User: The target is a flavin reductase like domain-containing protein from Sphingomonadaceae.

Target sequence: MCLSGIDSATFRSVLSSYATGVAVMTCTARDGRTGVMTVNSFASLSLDPPLVLWSIDKACDQMPAFADTDHYAVNILSAEQQDISNRLAMPGEDKLRDIPHEKGAGDAPLLPGCCAQIQCEIAERVEGGDHLILIGRVLATARSERDPLVYHGGGYRALK

Starting minibinder: QYDYARVARYMRDNAGGEQFEELEEEIRRAADSSSPEIRAAFERLAAALADGSSSEAEKRRAFRDLARVFLEHSDDGNDVFGQFFLYFQV

Predicted starting complex, target first:
Amino acid sequence: MCLSGIDSATFRSVLSSYATGVAVMTCTARDGRTGVMTVNSFASLSLDPPLVLWSIDKACDQMPAFADTDHYAVNILSAEQQDISNRLAMPGEDKLRDIPHEKGAGDAPLLPGCCAQIQCEIAERVEGGDHLILIGRVLATARSERDPLVYHGGGYRALK
Amino acid sequence: QYDYARVARYMRDNAGGEQFEELEEEIRRAADSSSPEIRAAFERLAAALADGSSSEAEKRRAFRDLARVFLEHSDDGNDVFGQFFLYFQV
């Protein structure tokens, strides 16, 4: 019997019916640590002012870095970056040590080969149950001609 | 044995389906590992799952910890854990 009324496994299954892109969120904390996390919770929010959002599980080991920074980058992954997506979804420290990258606003890492990138300053942190919502004010954008990495039903998909 | 079954059930209940068999094989390897660090992390996860007072956040942390320890003490790549964590975090 599920005490919350909604079974978590069922809820995840239903949520996975909503196809998404895949993004790697990156930051550099004030103490120099990098925060790196693959997510599918990225969404647009506002055009004026230009805002985006995403959420991070408060139990995630990368949460302390994102709690201790003023900037983050959204690295929207391309179809060719499944390996990067998988590697950077894993827990760990110094997750970019073997991945070449540039630095953007607030020294947030910018990954090569992405479909698009957005650089943000953090405008607000909002509580959302067991997650924290990070609202970003957009400082810069870039895009390429690469196809996006798509996620649906617990797996990666190709555009047709 | 009991520890494995409990962890495998947790994975079955929370996996997206497509990668469950590969993930179950990796968890079985962790349960049978000769690495004391991997076995200890596996046992901590199993204990959190058995404890009726453990929160969902505590269970998620214990699972992430097992994945971290497994990566630190294994030569094998674990791409299936990455896909699972993307599904799992939601």

Reply: All structures and binding outcomes here are computer predictions, not measurements.

User: The first trial changes the binder's arginine 60 to lysine and aspartate 79 to phenylalanine. What happens?

Reply: The prediction is about level, so the starting design remains the reference. In the binder's fourth helix, Lys60 keeps arginine's salt bridge to target Asp57 but loses the one to Asp130. In the fifth, Phe79 rests against target Asn86 as aspartate did, adding a backbone hydrogen bond.

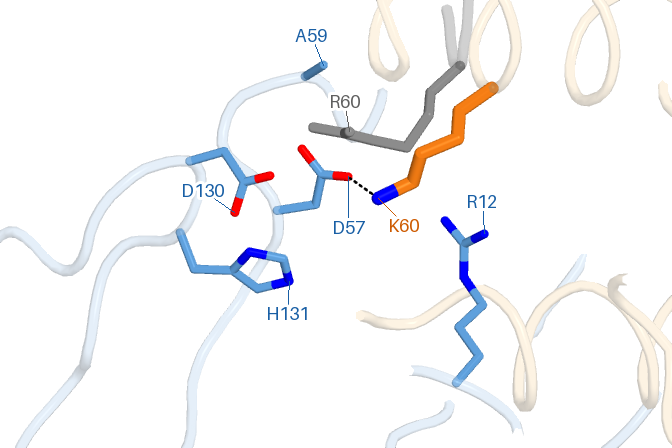
Arginine 60 to lysine near target Arg12, Asp57 and Asp130, with the old side chain gray, the new one orange and target residues blue. Dashes in these pictures mark polar contacts in a single prediction; some don't hold up in repeat predictions, and the text doesn't count them.

User: What about asparagine 78 to valine with phenylalanine 85 to leucine?

Reply: This pair comes out ahead in the prediction and becomes the reference. Both lie in the fifth helix. Asn78 has no lasting contact, whereas Val78 packs against target Arg87. Leu85 stays on target Met90 and trades Pro91 for Ala89. Compact hydrophobic side chains may fit this surface well, though either mutation could be responsible.

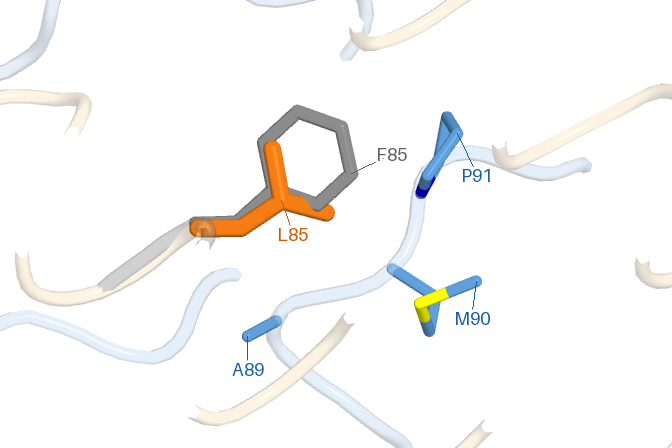
Phenylalanine 85 to leucine beside target Ala89, Met90 and Pro91.

User: Next, phenylalanine 81 to isoleucine and phenylalanine 88 to histidine?

Reply: A much weaker binder is expected, and the reference stands. In the reference, Phe81 lies against target Met90, while Phe88 packs against Arg12 and hydrogen bonds to it through the backbone. The variant cannot be placed reliably on the target, so its contacts offer no explanation.

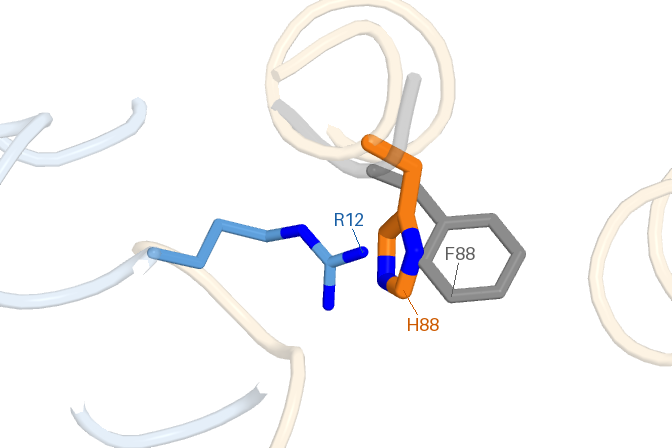
Phenylalanine 88 to histidine near target Arg12.

User: And leucine 71 to glutamate with valine 78 to arginine?

Reply: The prediction hardly moves, leaving the reference in place. Glu71, in the fourth helix, still touches target Met90, perhaps through the nonpolar stem of its side chain. Arg78 gives up valine's contact with target Arg87, at no evident net cost.

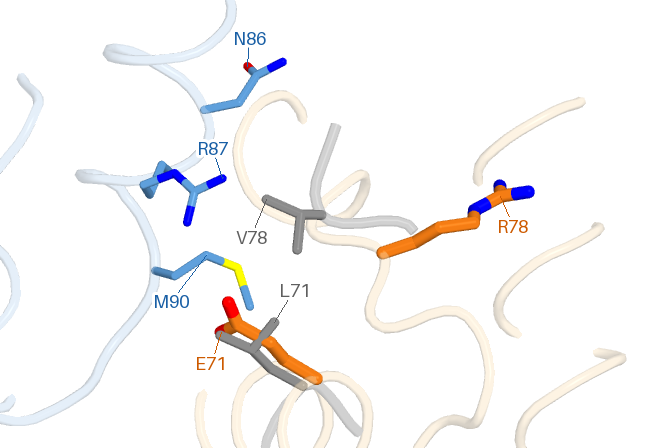
Leucine 71 to glutamate and valine 78 to arginine, with target Asn86, Arg87 and Met90.

User: How do arginine 64 to glutamine and glutamine 83 to asparagine fare?

Reply: They give a stronger predicted binder, and both carry forward. Gln64 loses arginine's salt bridge to target Asp57 and only grazes that region. Asn83 retains glutamine's contacts with target Asn86, Tyr151, Gly154 and Tyr156, and adds a side-chain hydrogen bond to Tyr151. The shorter amide may be better positioned, although its effect is not isolated.

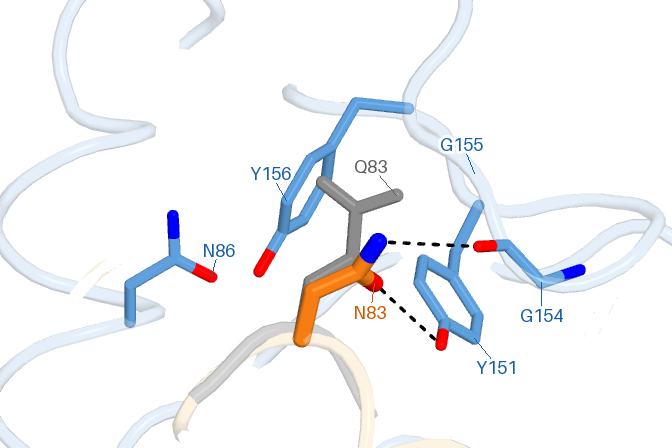
Glutamine 83 to asparagine among target Asn86, Tyr151, Gly154 and Tyr156.

User: What follows from glutamate 18 to aspartate and arginine 60 to glutamine?

Reply: The design falls far behind in the prediction, so neither is kept. Asp18, in a binder loop, preserves the salt bridge to target Arg157. Neutral Gln60 loses arginine's bridges to target Asp57 and Asp130, making the missing positive charge the likelier cause.

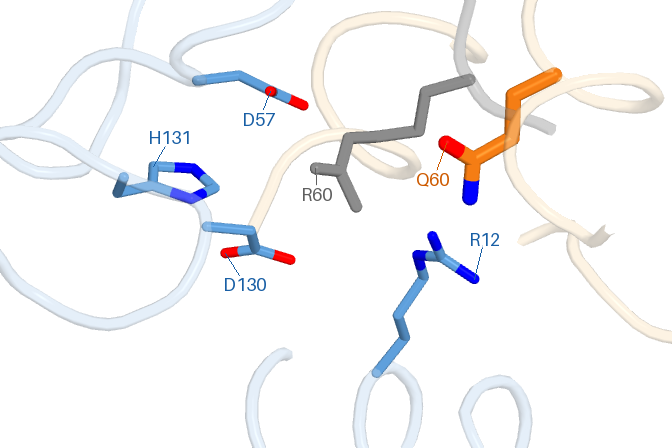
Arginine 60 to glutamine near target Arg12, Asp57 and Asp130.

User: Suppose arginine 60 to lysine comes with asparagine 83 to phenylalanine?

Reply: Binding is expected to be much weaker, and both are dropped. Lys60 bridges to target Asp57 but not Asp130, as in the level first trial, which points toward position 83. Phenylalanine there still packs against target Tyr156 but cannot make asparagine's side-chain hydrogen bonds to Tyr151 and the Gly154 backbone.

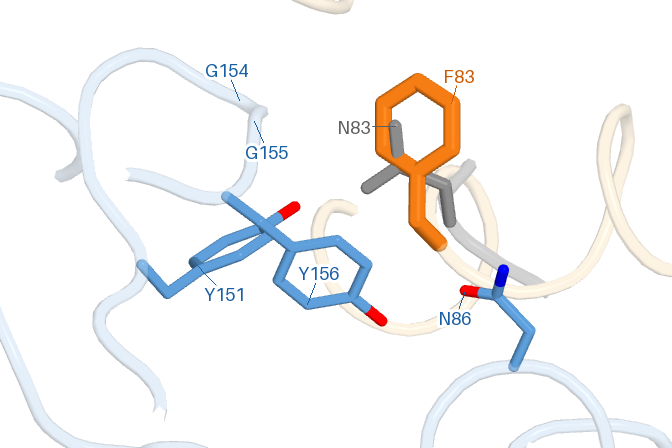
Asparagine 83 to phenylalanine beside target Tyr151, Gly154 and Tyr156.

User: What does glycine 82 to serine do alone?

Reply: It comes out far behind in the prediction and is discarded. Gly82, in the fifth helix, just brushes target Asn86, Ala89 and Met90. Serine gains a hydrogen bond to Asn86 and packing against it and Met90, but binder Asn14, Glu56 and Arg60 lose contacts. Even a small side chain may crowd this spot and shift the binder.

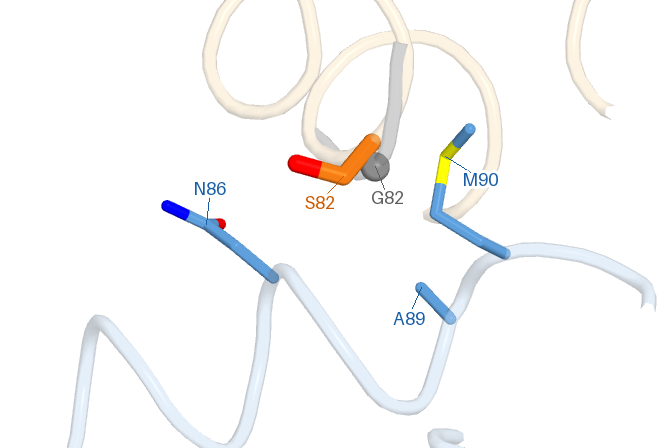
Glycine 82 to serine facing target Asn86, Ala89 and Met90.

User: At the binder's C-terminus, how about glutamine 89 to asparagine and valine 90 to tryptophan?

Reply: The predicted result is a far weaker binder, so the reference holds. Gln89 hydrogen bonds with target Thr38 and His131 and packs against Val39, while the shorter Asn89 scarcely reaches the target. Trp90 lies against target Leu15 and Asn40, where valine makes only glancing contacts. Lost reach, added bulk or both could be to blame.

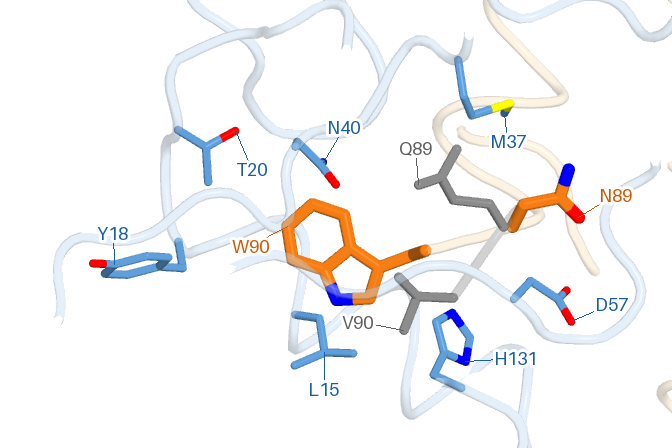
Glutamine 89 to asparagine and valine 90 to tryptophan, with target Leu15, Asn40, Asp57 and His131.

User: And valine 90 to glutamine by itself?

Reply: That comes out ahead in the prediction, giving a new reference. Unlike valine, Gln90 hydrogen bonds to the backbone of target Arg12, so a flexible polar residue seems to suit the chain's end. Elsewhere, binder Gln64 gains hydrogen bonds to the backbone of target Ala59 and Asp61, while Gln89 loses its bond to Thr38.

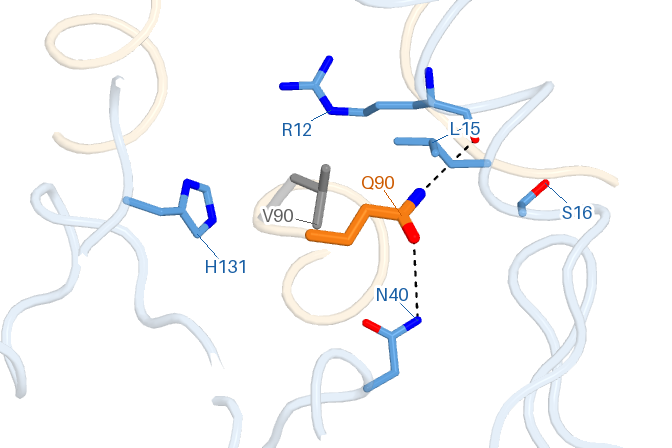
Valine 90 to glutamine near target Arg12, Leu15 and Asn40.

User: What about asparagine 14 to arginine with phenylalanine 88 to leucine?

Reply: This design is expected to bind much more weakly and is set aside. Asn14, in the first helix, hydrogen bonds to target Arg12. Arginine replaces that bond with a nearby positive charge, which probably repels. Leu88 keeps the backbone hydrogen bond to Arg12 but loses the ring's packing.

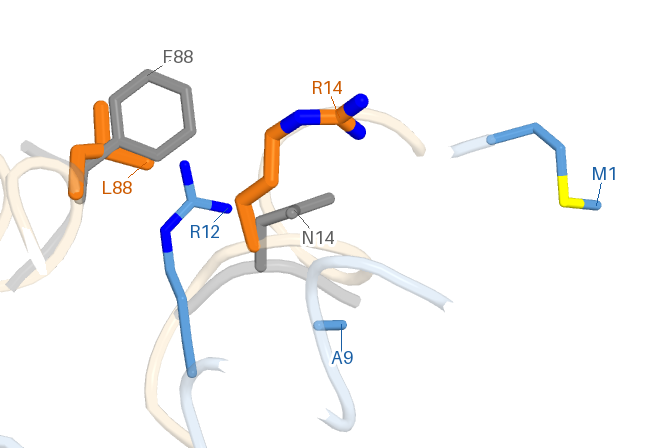
Asparagine 14 to arginine and phenylalanine 88 to leucine, with target Ala9 and Arg12.

User: What is the effect of leucine 86 to alanine?

Reply: The prediction puts it far behind the reference, so leucine stays. From the fifth helix, Leu86 nestles among target Thr38, Val39, Asn40, Tyr151 and Tyr156. Alanine makes only faint contact, presumably leaving a hydrophobic pocket unfilled.

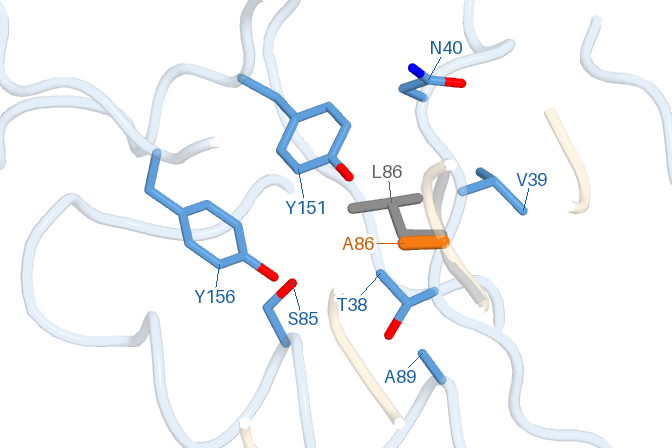
Leucine 86 to alanine among target Thr38, Val39, Asn40, Tyr151 and Tyr156.

User: How does alanine 57 to phenylalanine do with arginine 60 to lysine?

Reply: A stronger binder is expected, and this becomes the reference. In the fourth helix, Ala57 barely reaches target Ala59, whereas Phe57 covers Lys58 and Ala59 in a target loop. Lys60 keeps the salt bridges to target Asp57 and Asp130 and also touches Ala59. The ring's added packing is a plausible cause, but lysine may contribute.

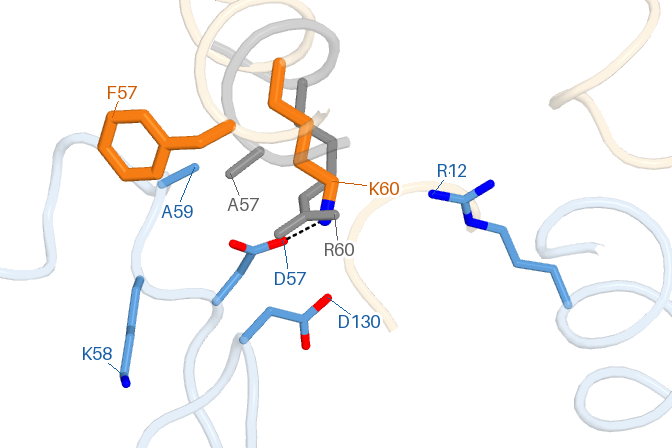
Alanine 57 to phenylalanine and arginine 60 to lysine, with target Asp57, Lys58, Ala59 and Asp130.

User: And aspartate 79 to asparagine with phenylalanine 88 to leucine?

Reply: The pair comes out behind in the prediction and is not kept. Asn79 removes a like-charge pairing with target Asp83 and hydrogen bonds to Asn86, which looks helpful. Leu88 again loses packing against target Arg12, but the cost cannot be assigned from this trial alone.

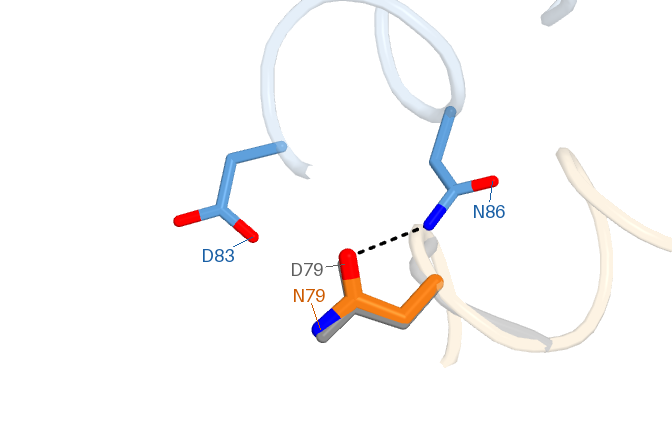
Aspartate 79 to asparagine near target Asp83 and Asn86.

User: What if arginine 6 to phenylalanine accompanies aspartate 79 to asparagine?

Reply: Weaker binding is predicted, leaving the reference unchanged. Position 6, in the first helix, has no persistent target contact with either residue. Asn79 again hydrogen bonds to target Asn86, while binder Gln90 loses a bond to Asn40. The contacts do not clearly explain the decline.

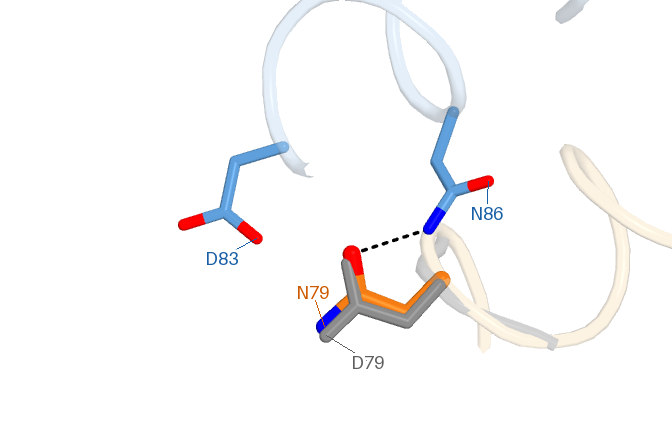
Aspartate 79 to asparagine beside target Asp83 and Asn86.

User: What about asparagine 14 to arginine with aspartate 79 to asparagine?

Reply: This lands far behind in the prediction, and neither carries forward. Arg14 again swaps a hydrogen bond for like charge beside target Arg12, and Asn79 only skims Asn86 and Met90. Both designs with Arg14 fall sharply, consistent with repulsion.

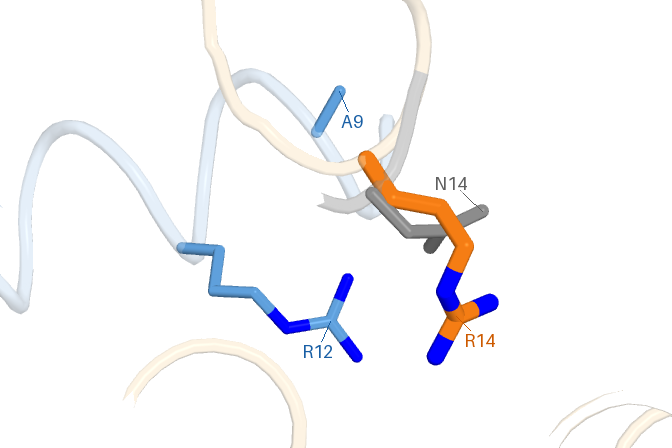
Asparagine 14 to arginine near target Ala9 and Arg12.

User: How does phenylalanine 20 to lysine fare with phenylalanine 88 to leucine?

Reply: Predicted binding is about the same, so the reference stays. Position 20, in the second helix, makes no lasting target contact before or after. Leu88 loses packing against target Arg12 but retains the backbone bond. Leucine therefore seems tolerable, suggesting that its earlier partners account for much of those declines.

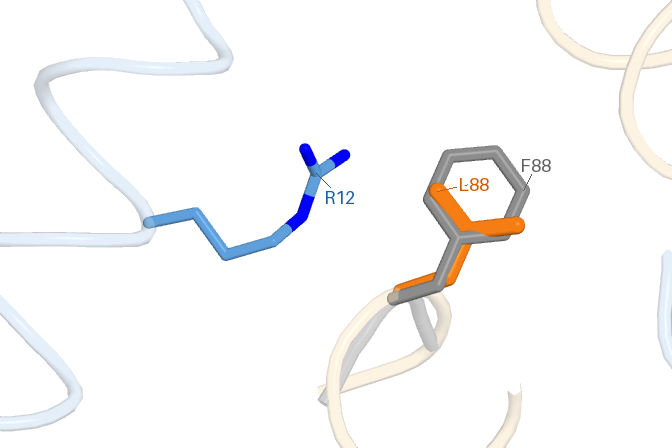
Phenylalanine 88 to leucine beside target Arg12.

User: And valine 78 to threonine with asparagine 83 to tyrosine?

Reply: These are expected to make a much weaker binder and are dropped. Thr78 loses valine's packing against target Asn86 and Arg87. Tyr83 still bonds to the backbone of target Gly154 and packs against Gly155 and Tyr156, but loses the hydrogen bonds to Asn86 and Tyr151. As with phenylalanine, a ring may be too bulky here.

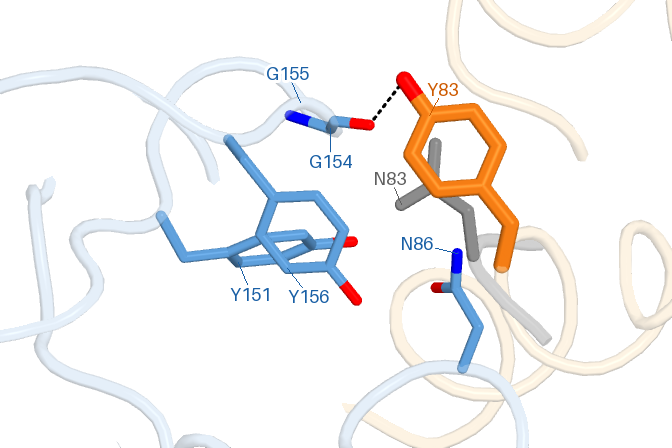
Asparagine 83 to tyrosine among target Asn86, Tyr151, Gly154 and Tyr156.

User: Which design is best overall?

Reply: The reference carrying Phe57, Lys60, Gln64, Val78, Asn83, Leu85 and Gln90 comes out far ahead of the start in the prediction, with a confidently modelled interface.

Final sequence: QYDYARVARYMRDNAGGEQFEELEEEIRRAADSSSPEIRAAFERLAAALADGSSSEFEKKRAFQDLARVFLEHSDDGVDVFGNFLLYFQQ

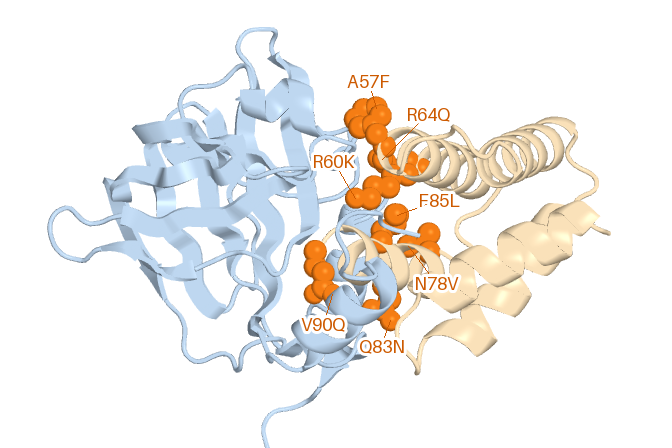
The final complex, with the target pale blue, the binder pale orange and side chains that differ from the start as orange spheres.

User: What does this target want from a binder?

Reply: The predictions favor an interface carried mainly by the binder's fourth and fifth helices. Single mutations give the clearest evidence: hydrophobic Leu86 in the pocket by target Val39 and Tyr151, tiny Gly82 facing Asn86 and Met90, and polar Gln90 by Arg12.

Paired mutations suggest a small amide at binder position 83 for target Tyr151 and Gly154, a positive charge at 60 for Asp57 and Asp130, and an aromatic ring at 57 over Lys58 and Ala59. Binder Phe81 and Leu85 supply nonpolar packing around target Met90, while Asn14, Tyr87 and Phe88 engage Arg12.

The predictions disfavor shrinking binder Leu86, enlarging Gly82 and, less certainly, arginine at 14, rings at 83, asparagine at 79, a neutral residue at 60, or shortening 89 while enlarging 90. An extra hydrogen bond does not by itself ensure stronger predicted binding.